Biochemist: The target is a bacterial ABC transporter ATP-binding protein: MIEIKNLNKEINNKEILTNICFEIYKGDFVSVIGPSGSGKTTLLNILLLIIDKTSGSYNFNGKNIDEIKFDNNEVIKFRQNIGIMSSLSQLLPNINVKQNIMLPATIFEEERSKDYEKLISQLNIKKIQNNSISSLSSGEKQRVLLARALILSPLLLIADEPTANLDNNNALKIGDIMSDLNEENKTTIIIATHDDKISNKTKSILKIENGNLSKEI

The starting minibinder is: SFLGDLLFVLDTLPEPIRKSIQETLGKIMKGEITEENVAKFLRLLRKVGIVPANDEEIERIAREVKEKAKNPKEFVRIVKKAVEEVEKAKQ

Co-folded model of the target and the binder:
Amino acid sequence: MIEIKNLNKEINNKEILTNICFEIYKGDFVSVIGPSGSGKTTLLNILLLIIDKTSGSYNFNGKNIDEIKFDNNEVIKFRQNIGIMSSLSQLLPNINVKQNIMLPATIFEEERSKDYEKLISQLNIKKIQNNSISSLSSGEKQRVLLARALILSPLLLIADEPTANLDNNNALKIGDIMSDLNEENKTTIIIATHDDKISNKTKSILKIENGNLSKEI
Amino acid sequence: SFLGDLLFVLDTLPEPIRKSIQETLGKIMKGEITEENVAKFLRLLRKVGIVPANDEEIERIAREVKEKAKNPKEFVRIVKKAVEEVEKAKQ
């Protein structure tokens, strides 16, 4: 699915990522761990095409990312195939739970009613689907954010610190849901996290320190 | 489309402008499809570099959307086409 070779990223003449090499296969469940400021979010933003790499190669499903970036139709397809969730993700406050989850389907003009019903069952949020955002607990908000990230049935979910603002019990529940989604739906999942309780649920671990990558089993 | 681009980058925007975009888009998705809301939304997206339209083009698009869009799905369809036409005219 993802092939990264000799990836470098420099910001303001500072090396943020140095010679990053790794592969992600379909159905993988991978955690990216490392201290604050190690380059985790920078790596994820490059994978998402939010920021440019400085040098190296990035292939997505066998296609070079530079070819994707020069073709608007390919960029649209890329974005539909990737779900995004981060600690900074916010729900739109003026619309209800269902409208928030369906927002990507509305924007990409996709019919997702069956996918919606499956997701609210899998994430145990059916009872709150008509609630306002202001009435939700932190754990409920994170499940709604996860449902929104998945409504287009993406090939890949990228989650940046998805449990950072949750207590231990809710963090474990999100981790269990992500593990079940990986097993049942074969969704490829990449999680950047500090939380051992989350990284211990993943099948492999990539460790980043000072912009350098090492692999842990 | 510019709306697909927005979905990818929204959480990376500075908090003051991110909140303004989220509130304004939320109003539109709730069904408050007014010239004011559409124009404000497009100006905010121009400010962050997503929409390349000038003030006159934004006002024209906002009027067109208000006249033609009866619901959020129609808003999405009409505004995407209108912004695409502006983008093509500048190339």
């Amino acid at each position: 699915m993802i092939e990264i070779k000799n990836l470098n990223k420099e910001i303001n003449n500072k090396e943020i990522l140095t010679n990053i090499c790794f592969e992600i296969y379909k159905g993988d469940f991978v955690s990216v761990i490392g201290p604050s400021g190690s380059g985790k979010t920078t790596l994820l933003n490059i994978l998402l095409l939010i920021i440019d790499k400085t040098s190296g190669s990035y292939n997505f499903n066998g296609k070079n990312i530079d070819e994707i970036k020069f073709d608007n139709n390919e960029v649209i397809k890329f974005r539909q195939n990737i779900g995004i969730m981060s600690s900074l993700s916010q729900l739109l406050p003026n619309i209800n739970v269902k409208q928030n989850i369906m927002l990507p389907a509305t924007i990409f003009e996709e019919e997702r009613s069956k996918d919606y019903e499956k997701l609210i069952s899998q994430l145990n949020i059916k009872k709150i689907q008509n609630n306002s955002i202001s009435s939700l607990s932190s754990g409920e908000k994170q499940r709604v954010l996860l449902a929104r990230a998945l409504i287009l049935s993406p090939l890949l979910l990228i989650a940046d610190e998805p449990t950072a603002n949750l207590d231990n019990n809710n963090a474990l529940k999100i981790g269990d849901i992500m593990s079940d989604l990986n097993e049942e739906n074969k969704t490829t999942i990449i999680i950047a996290t500090h939380d051992d309780k989350i990284s211990n649920k993943t099948k492999s671990i990539l460790k980043i320190e000072n912009g350098n990558l090492s692999k842990e089993i | 489309s510019f709306l697909g681009d927005l979905l990818f980058v929204l959480d990376t925007l500075p908090e003051p402008i991110r909140k303004s975009i989220q509130e304004t888009l939320g109003k539109i998705m709730k069904g408050e499809i007014t010239e004011e809301n559409v124009a404000k939304f497009l100006r905010l997206l121009r400010k962050v570099g997503i929409v390349p339209a000038n003030d006159e083009e934004i006002e024209r698009i906002a009027r067109e959307v208000k006249e033609k869009a009866k619901n959020p799905k129609e808003f999405v369809r009409i505004v995407k086409k209108a912004v695409e036409e502006v983008e093509k005219a500048k190339q």

Where do they meet?

Structural biologist: Every structure and binding effect here is a prediction, not an experimental result. On binder helix 1, Leu7 lies against target Pro104, Ile107 and Phe108, Phe8 meets target Leu48, Arg79 and Ile84, and Asp5 pairs with that arginine. Helix 2 covers the target loop from Leu92 to Ile95. On helix 5, Lys80 reaches target Ile107 and Glu109.

Biochemist: What do p.Phe8Tyr, p.Asp11Pro and p.Ile78Val do to the binder?

Structural biologist: Predicted affinity rises, making this variant the parent sequence. Tyr8 loses target Leu48 but stays against Arg79 and Ile84, adding hydrogen bonds to the Arg79 and Ile82 backbones. Pro11 trades target Leu88 and Ser89 for Gln90, while position 78 has no steady target contact. The new hydroxyl plausibly helps, though its effect isn't isolated.

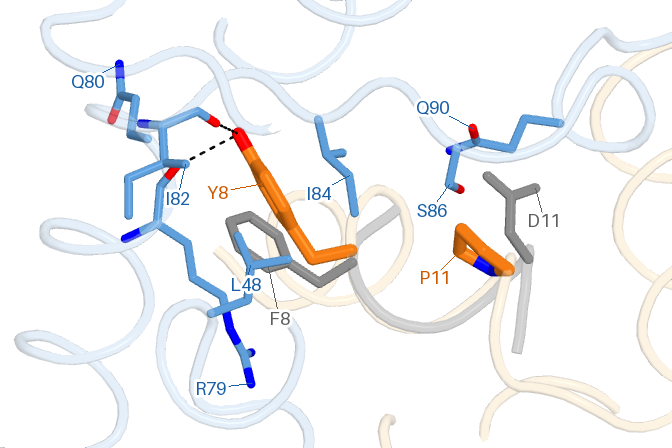
Changes p.Phe8Tyr and p.Asp11Pro, with old side chains gray, new ones orange, and target residues including Arg79, Ile82 and Gln90 blue. In every panel, a dashed line is a polar contact in that particular model; the text goes by what most predictions agree on, which may be fewer bonds.

Biochemist: What about p.Gly4Phe with p.Lys27Gln?

Structural biologist: Predicted affinity falls. Gly4 only grazes target Ile107 and Phe108, whereas phenylalanine rests on both and on Arg79. Position 27 stays marginal, and binder Asp5 loses target Ile76. These contacts don't clearly explain the decline.

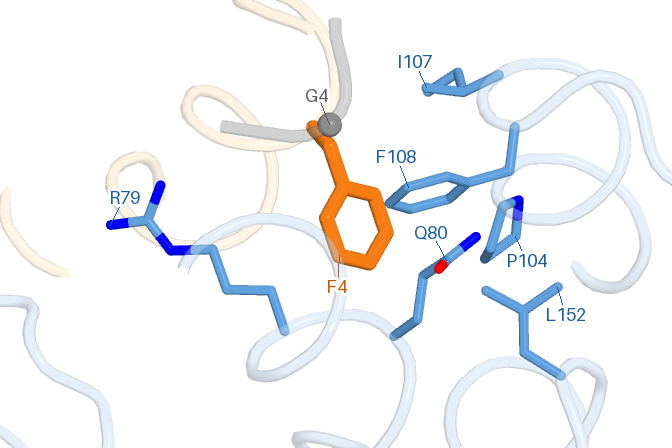
The change p.Gly4Phe beside target Arg79, Ile107 and Phe108.

Biochemist: And p.Asp5Glu, p.Tyr8Arg and p.Arg18Lys?

Structural biologist: There is a large fall in predicted affinity. Glu5 keeps the salt bridge to target Arg79, and Lys18 bonds to the target's Leu88 backbone. Arg8 exchanges tyrosine's contacts for target Leu49 and Ile50 and puts positive charge near Arg79, a likely source of repulsion.

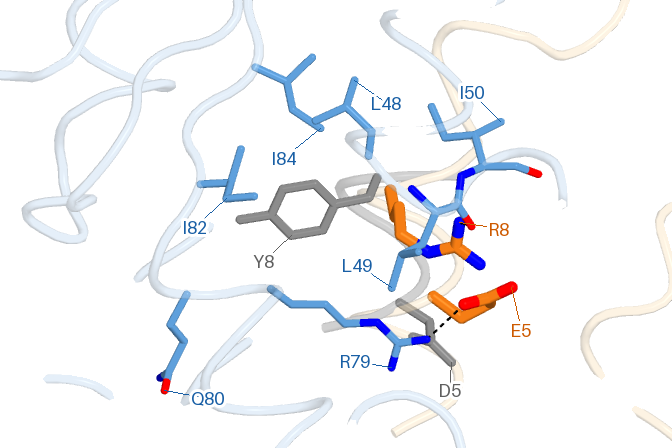
Changes p.Tyr8Arg and p.Asp5Glu near target Leu49, Ile50 and Arg79.

Biochemist: How do p.Leu3Phe and p.Leu7Val fare?

Structural biologist: Predicted affinity falls sharply. Phe3 settles against target Ile107, but Val7 loses target Pro104 and Phe108 and hardly reaches Ile107. Valine is probably too short for this hydrophobic patch.

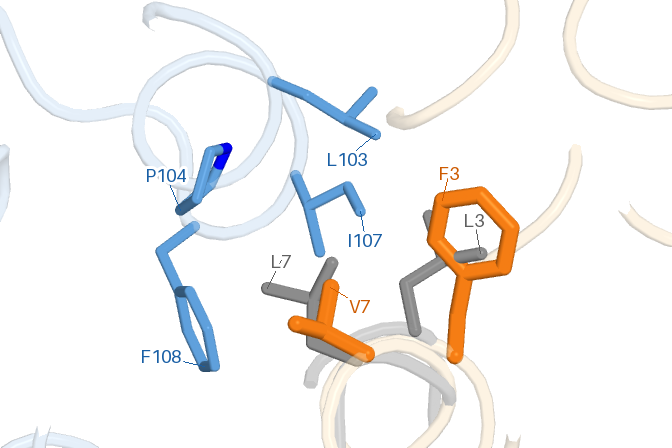
Changes p.Leu7Val and p.Leu3Phe with target Pro104, Ile107 and Phe108.

Biochemist: Suppose p.Leu3Lys comes with p.Lys80Ser.

Structural biologist: That variant's predicted affinity falls steeply. Ser80 gives up the salt bridge to target Glu109, and Lys3 forms one instead. Binder Tyr8 and Glu23 also lose hydrogen bonds to target Ile82 and Asn94, respectively, so relocating the charge may disturb the wider fit.

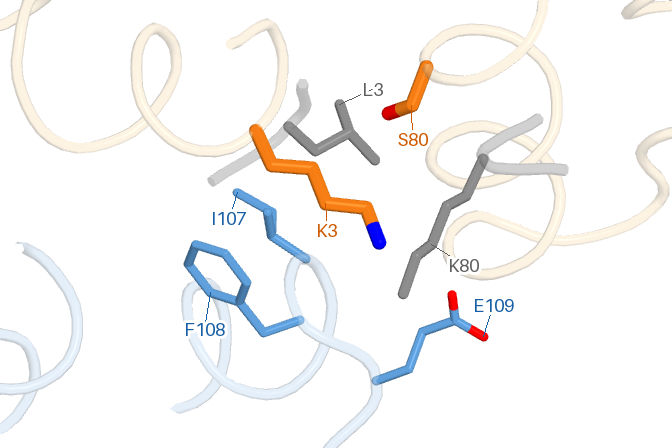
Changes p.Leu3Lys and p.Lys80Ser near target Ile107, Phe108 and Glu109.

Biochemist: What happens with p.Asp5Glu, p.Met29Leu and p.Lys80His?

Structural biologist: Predicted affinity is about level, and the parent sequence stays. Leu29 keeps target Ile95 but loses Leu103, while Glu5 and His80 lack the salt bridges to target Arg79 and Glu109. Binder Leu3 gains target Ile107, but why the losses are tolerated is unclear.

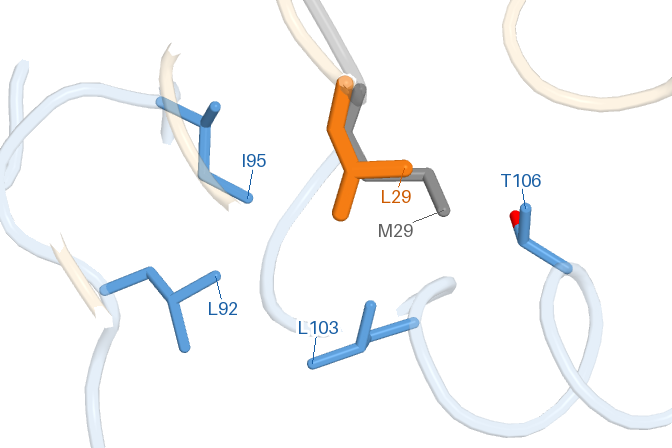
The change p.Met29Leu beside target Ile95 and Leu103.

Biochemist: And p.Leu7Asn with p.Glu23Gln?

Structural biologist: Predicted affinity falls a long way, and the binder cannot be placed reliably. New contacts are therefore unknown, though polar asparagine seems a poor substitute for leucine against target Pro104, Ile107 and Phe108.

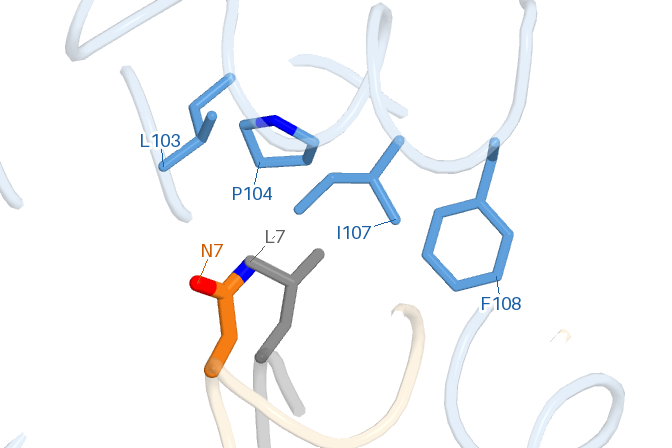
The change p.Leu7Asn with target Pro104, Ile107 and Phe108.

Biochemist: What follows from p.Arg18Asn and p.Glu23Tyr?

Structural biologist: A fall in predicted affinity. Asn18 loses arginine's faint contact with target Ser89. Tyr23 retains the backbone hydrogen bond to target Asn94 and adds packing there, so the contacts offer little explanation.

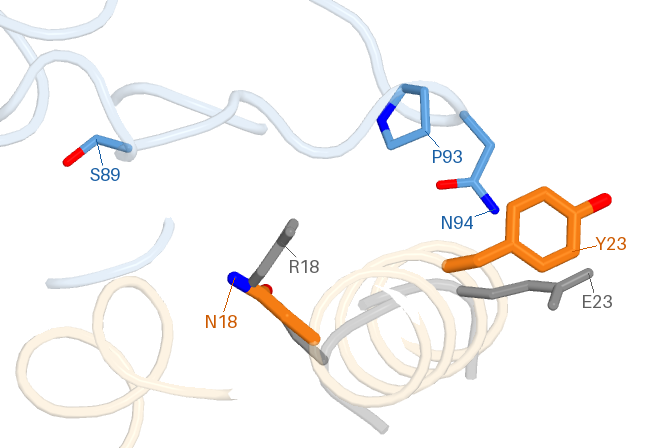
Changes p.Glu23Tyr and p.Arg18Asn near target Ser89, Pro93 and Asn94.

Biochemist: How about p.Lys30Gly and p.Ile50Leu?

Structural biologist: Predicted affinity rises, and both changes enter the parent sequence. Gly30 skims target Asn94 and Ile95 as lysine does, but no longer Gln99. Binder position 50, in a loop, has no lasting target contact either way, and binder Glu23 loses its bond to Asn94. Nothing here accounts for the gain.

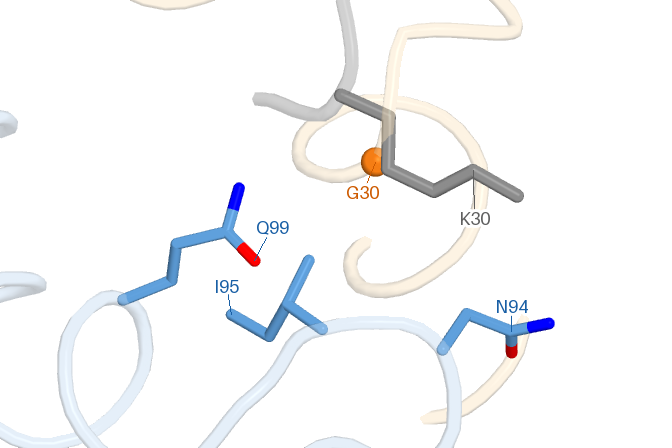
The change p.Lys30Gly beside target Asn94, Ile95 and Gln99.

Biochemist: What do p.Tyr8His and p.Lys80Trp give?

Structural biologist: A steep fall in predicted affinity. His8 preserves tyrosine's contacts, but Trp80 loses the salt bridge to target Glu109 and the bond to Ile107's backbone. Binder Leu7 also shifts from target Ile107 and Phe108 toward Leu103 and Arg148, suggesting poorer seating on that patch.

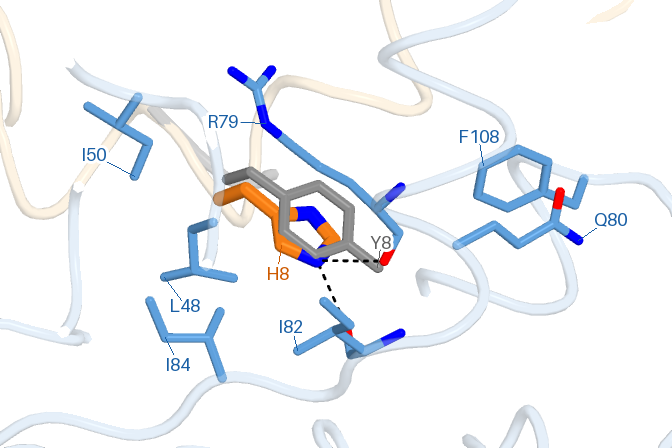
The change p.Tyr8His among target Arg79, Ile82 and Ile84.

Biochemist: And p.Glu23Asp, p.Met29Pro and p.Lys80Met?

Structural biologist: Predicted affinity falls greatly, with no trustworthy arrangement of the complex. Proline may distort helix 2 where Met29 covers target Ile95, Leu103 and Thr106, and Met80 cannot form a salt bridge. The individual effects can't be separated.

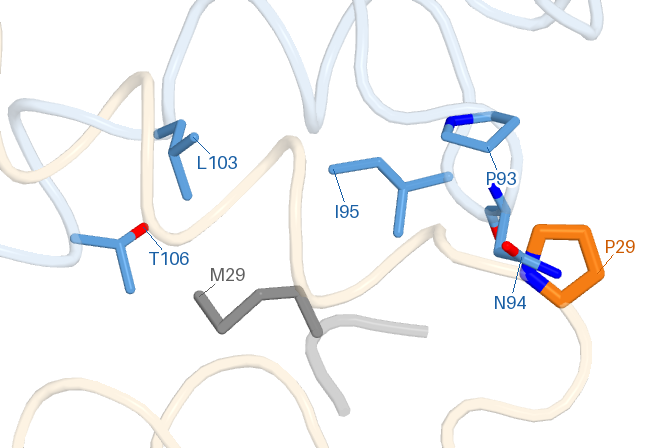
The change p.Met29Pro, overlaid on the parent sequence's pose, near target Ile95, Leu103 and Thr106.

Biochemist: What about p.Tyr8Leu, p.Lys73Ala and p.Lys80Leu?

Structural biologist: Here predicted affinity falls sharply. Leu8 still meets target Arg79 and Ile84 but cannot make tyrosine's hydrogen bonds. Leu80 loses lysine's polar links to target Ile107 and Glu109, while position 73 remains peripheral. Removing polar contacts at both sites may be the cost.

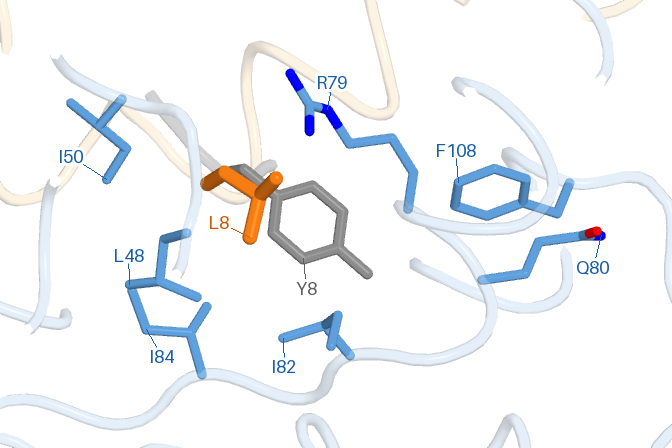
The change p.Tyr8Leu among target Arg79, Ile82 and Ile84.

Biochemist: How does p.Leu7Val fare with p.Met29Thr?

Structural biologist: The fall in predicted affinity is large, and the binder's placement is uncertain. Both changes put shorter, beta-branched residues into helices, probably leaving the target's hydrophobic surface from Leu103 to Phe108 poorly covered.

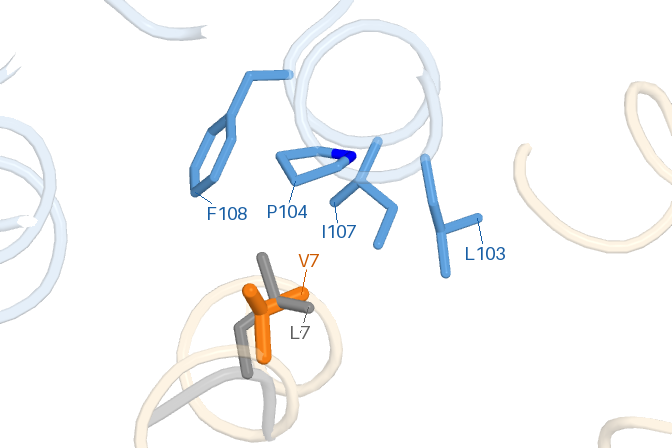
The change p.Leu7Val with target Leu103, Pro104, Ile107 and Phe108.

Biochemist: And p.Val9Arg with p.Gln22Ala?

Structural biologist: Predicted affinity rises, so this becomes the parent sequence. Neither residue at position 9 holds a target contact. Ala22 stays against target Gln90 but loses the bond to its backbone and the contact with Leu92. Binder Leu7 gains target Leu103, so closer seating is possible, though neither change can claim the credit alone.

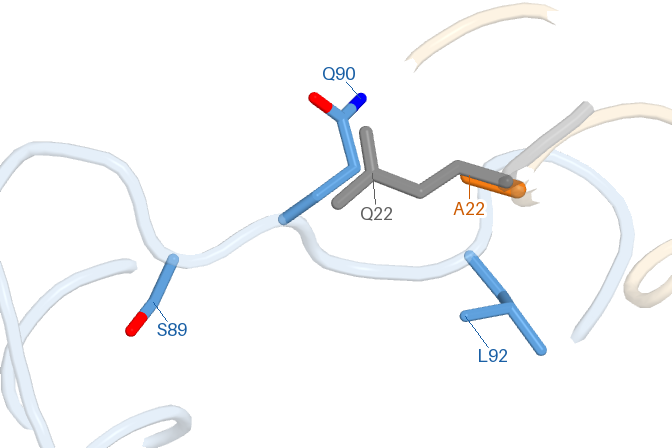
The change p.Gln22Ala beside target Ser89, Gln90 and Leu92.

Biochemist: What happens with p.Arg18Ala and p.Glu23Gly?

Structural biologist: Predicted affinity is essentially unchanged, and neither is kept. Ala18 gives up arginine's packing against target Leu88 and Gln90, while position 23 still only brushes target Pro93 and Asn94. These helix 2 side chains appear to contribute little here.

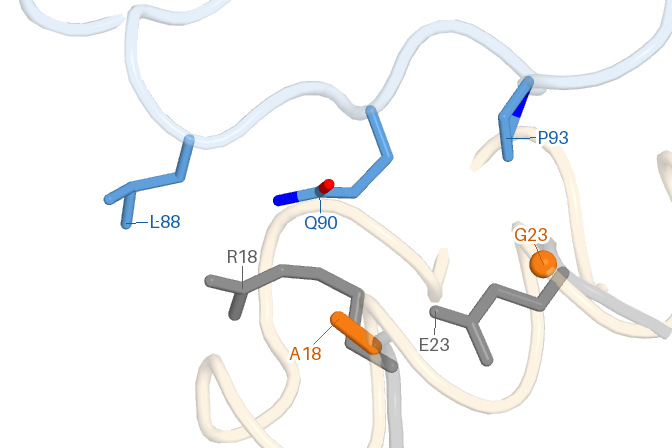
Changes p.Arg18Ala and p.Glu23Gly near target Leu88, Gln90 and Pro93.

Biochemist: How about p.Leu7Arg and p.Gly30Asn?

Structural biologist: With those, predicted affinity falls. Arg7 keeps target Pro104 and bonds to Arg148's backbone, but leaves Leu103, Ile107 and Phe108. Asn30 adds a hydrogen bond to the target's Asn94 backbone. The new polar contacts apparently don't repay the lost hydrophobic packing.

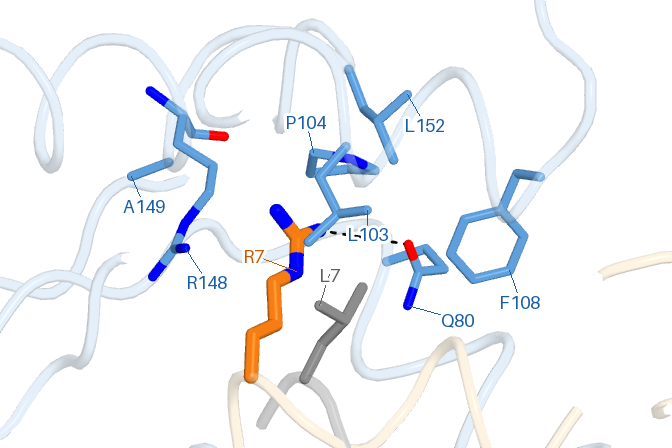
The change p.Leu7Arg among target Pro104, Phe108 and Arg148.

Biochemist: And p.Leu3Phe with p.Asp5Lys?

Structural biologist: Predicted affinity falls. Phe3 touches target Ile107 as leucine does, while Lys5 trades the salt bridge with target Arg79 for contact with Asn72. Binder Leu7 loses target Leu103, and binder Tyr8 its bond to target Ile82, so the charge reversal may unsettle helix 1.

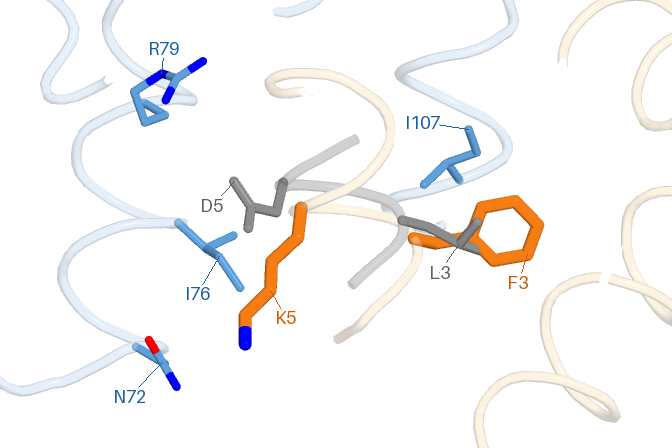
Changes p.Asp5Lys and p.Leu3Phe near target Asn72, Arg79 and Ile107.

Biochemist: What do p.Gly4Glu and p.Lys80Arg do?

Structural biologist: Predicted affinity holds roughly steady, and the parent sequence stands. Arg80 reproduces lysine's bonds to target Ile107 and Glu109. Glu4 adds packing against target Ile76, Ile107 and Phe108, while binder Met29 loses target Thr106.

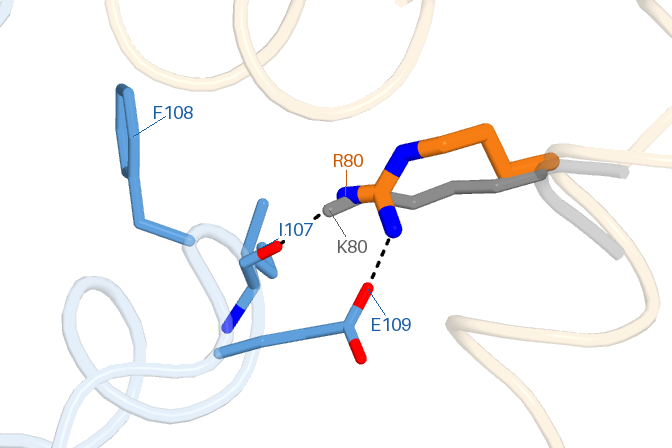
The change p.Lys80Arg beside target Ile107, Phe108 and Glu109.

Biochemist: Which design is best overall?

Structural biologist: The one carrying p.Phe8Tyr, p.Val9Arg, p.Asp11Pro, p.Gln22Ala, p.Lys30Gly, p.Ile50Leu and p.Ile78Val. Its interface is confidently modelled, and its predicted affinity is far above the starting design's: SFLGDLLYRLPTLPEPIRKSIAETLGKIMGGEITEENVAKFLRLLRKVGLVPANDEEIERIAREVKEKAKNPKEFVRVVKKAVEEVEKAKQ

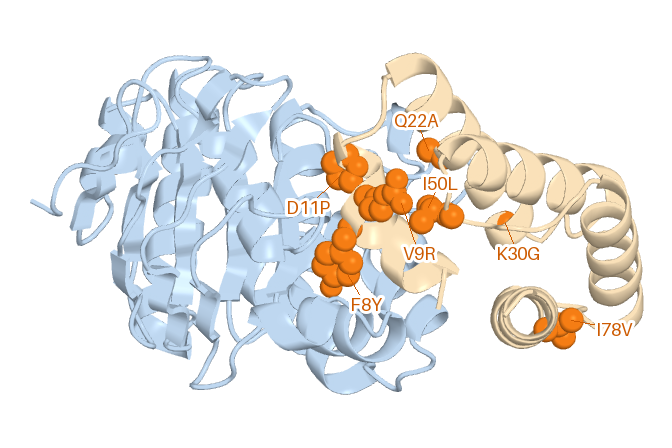
The whole final complex, with the target pale blue, the binder pale orange and side chains differing from the start as orange spheres.

Biochemist: So what does this target want from a binder?

Structural biologist: Because changes come in groups, each preference is an inference. The predictions favor leucine at binder position 7, covering target Leu103, Pro104, Ile107 and Phe108, and tyrosine at 8, combining packing with hydrogen bonds to the target's Arg79 and Ile82 backbones. On helix 2, hydrophobic Leu25 and Met29 cover target Leu92 and Ile95, with leucine tolerated at 29.

They also lean toward an acidic residue at 5, facing target Arg79, and lysine or arginine at 80, facing target Glu109, although the His80 variant loses both salt bridges without evident cost. They disfavor variants with short or polar residues at 7, arginine or leucine at 8, lysine at 5, or proline or threonine at 29. Extra contacts around the edge do not reliably raise predicted affinity.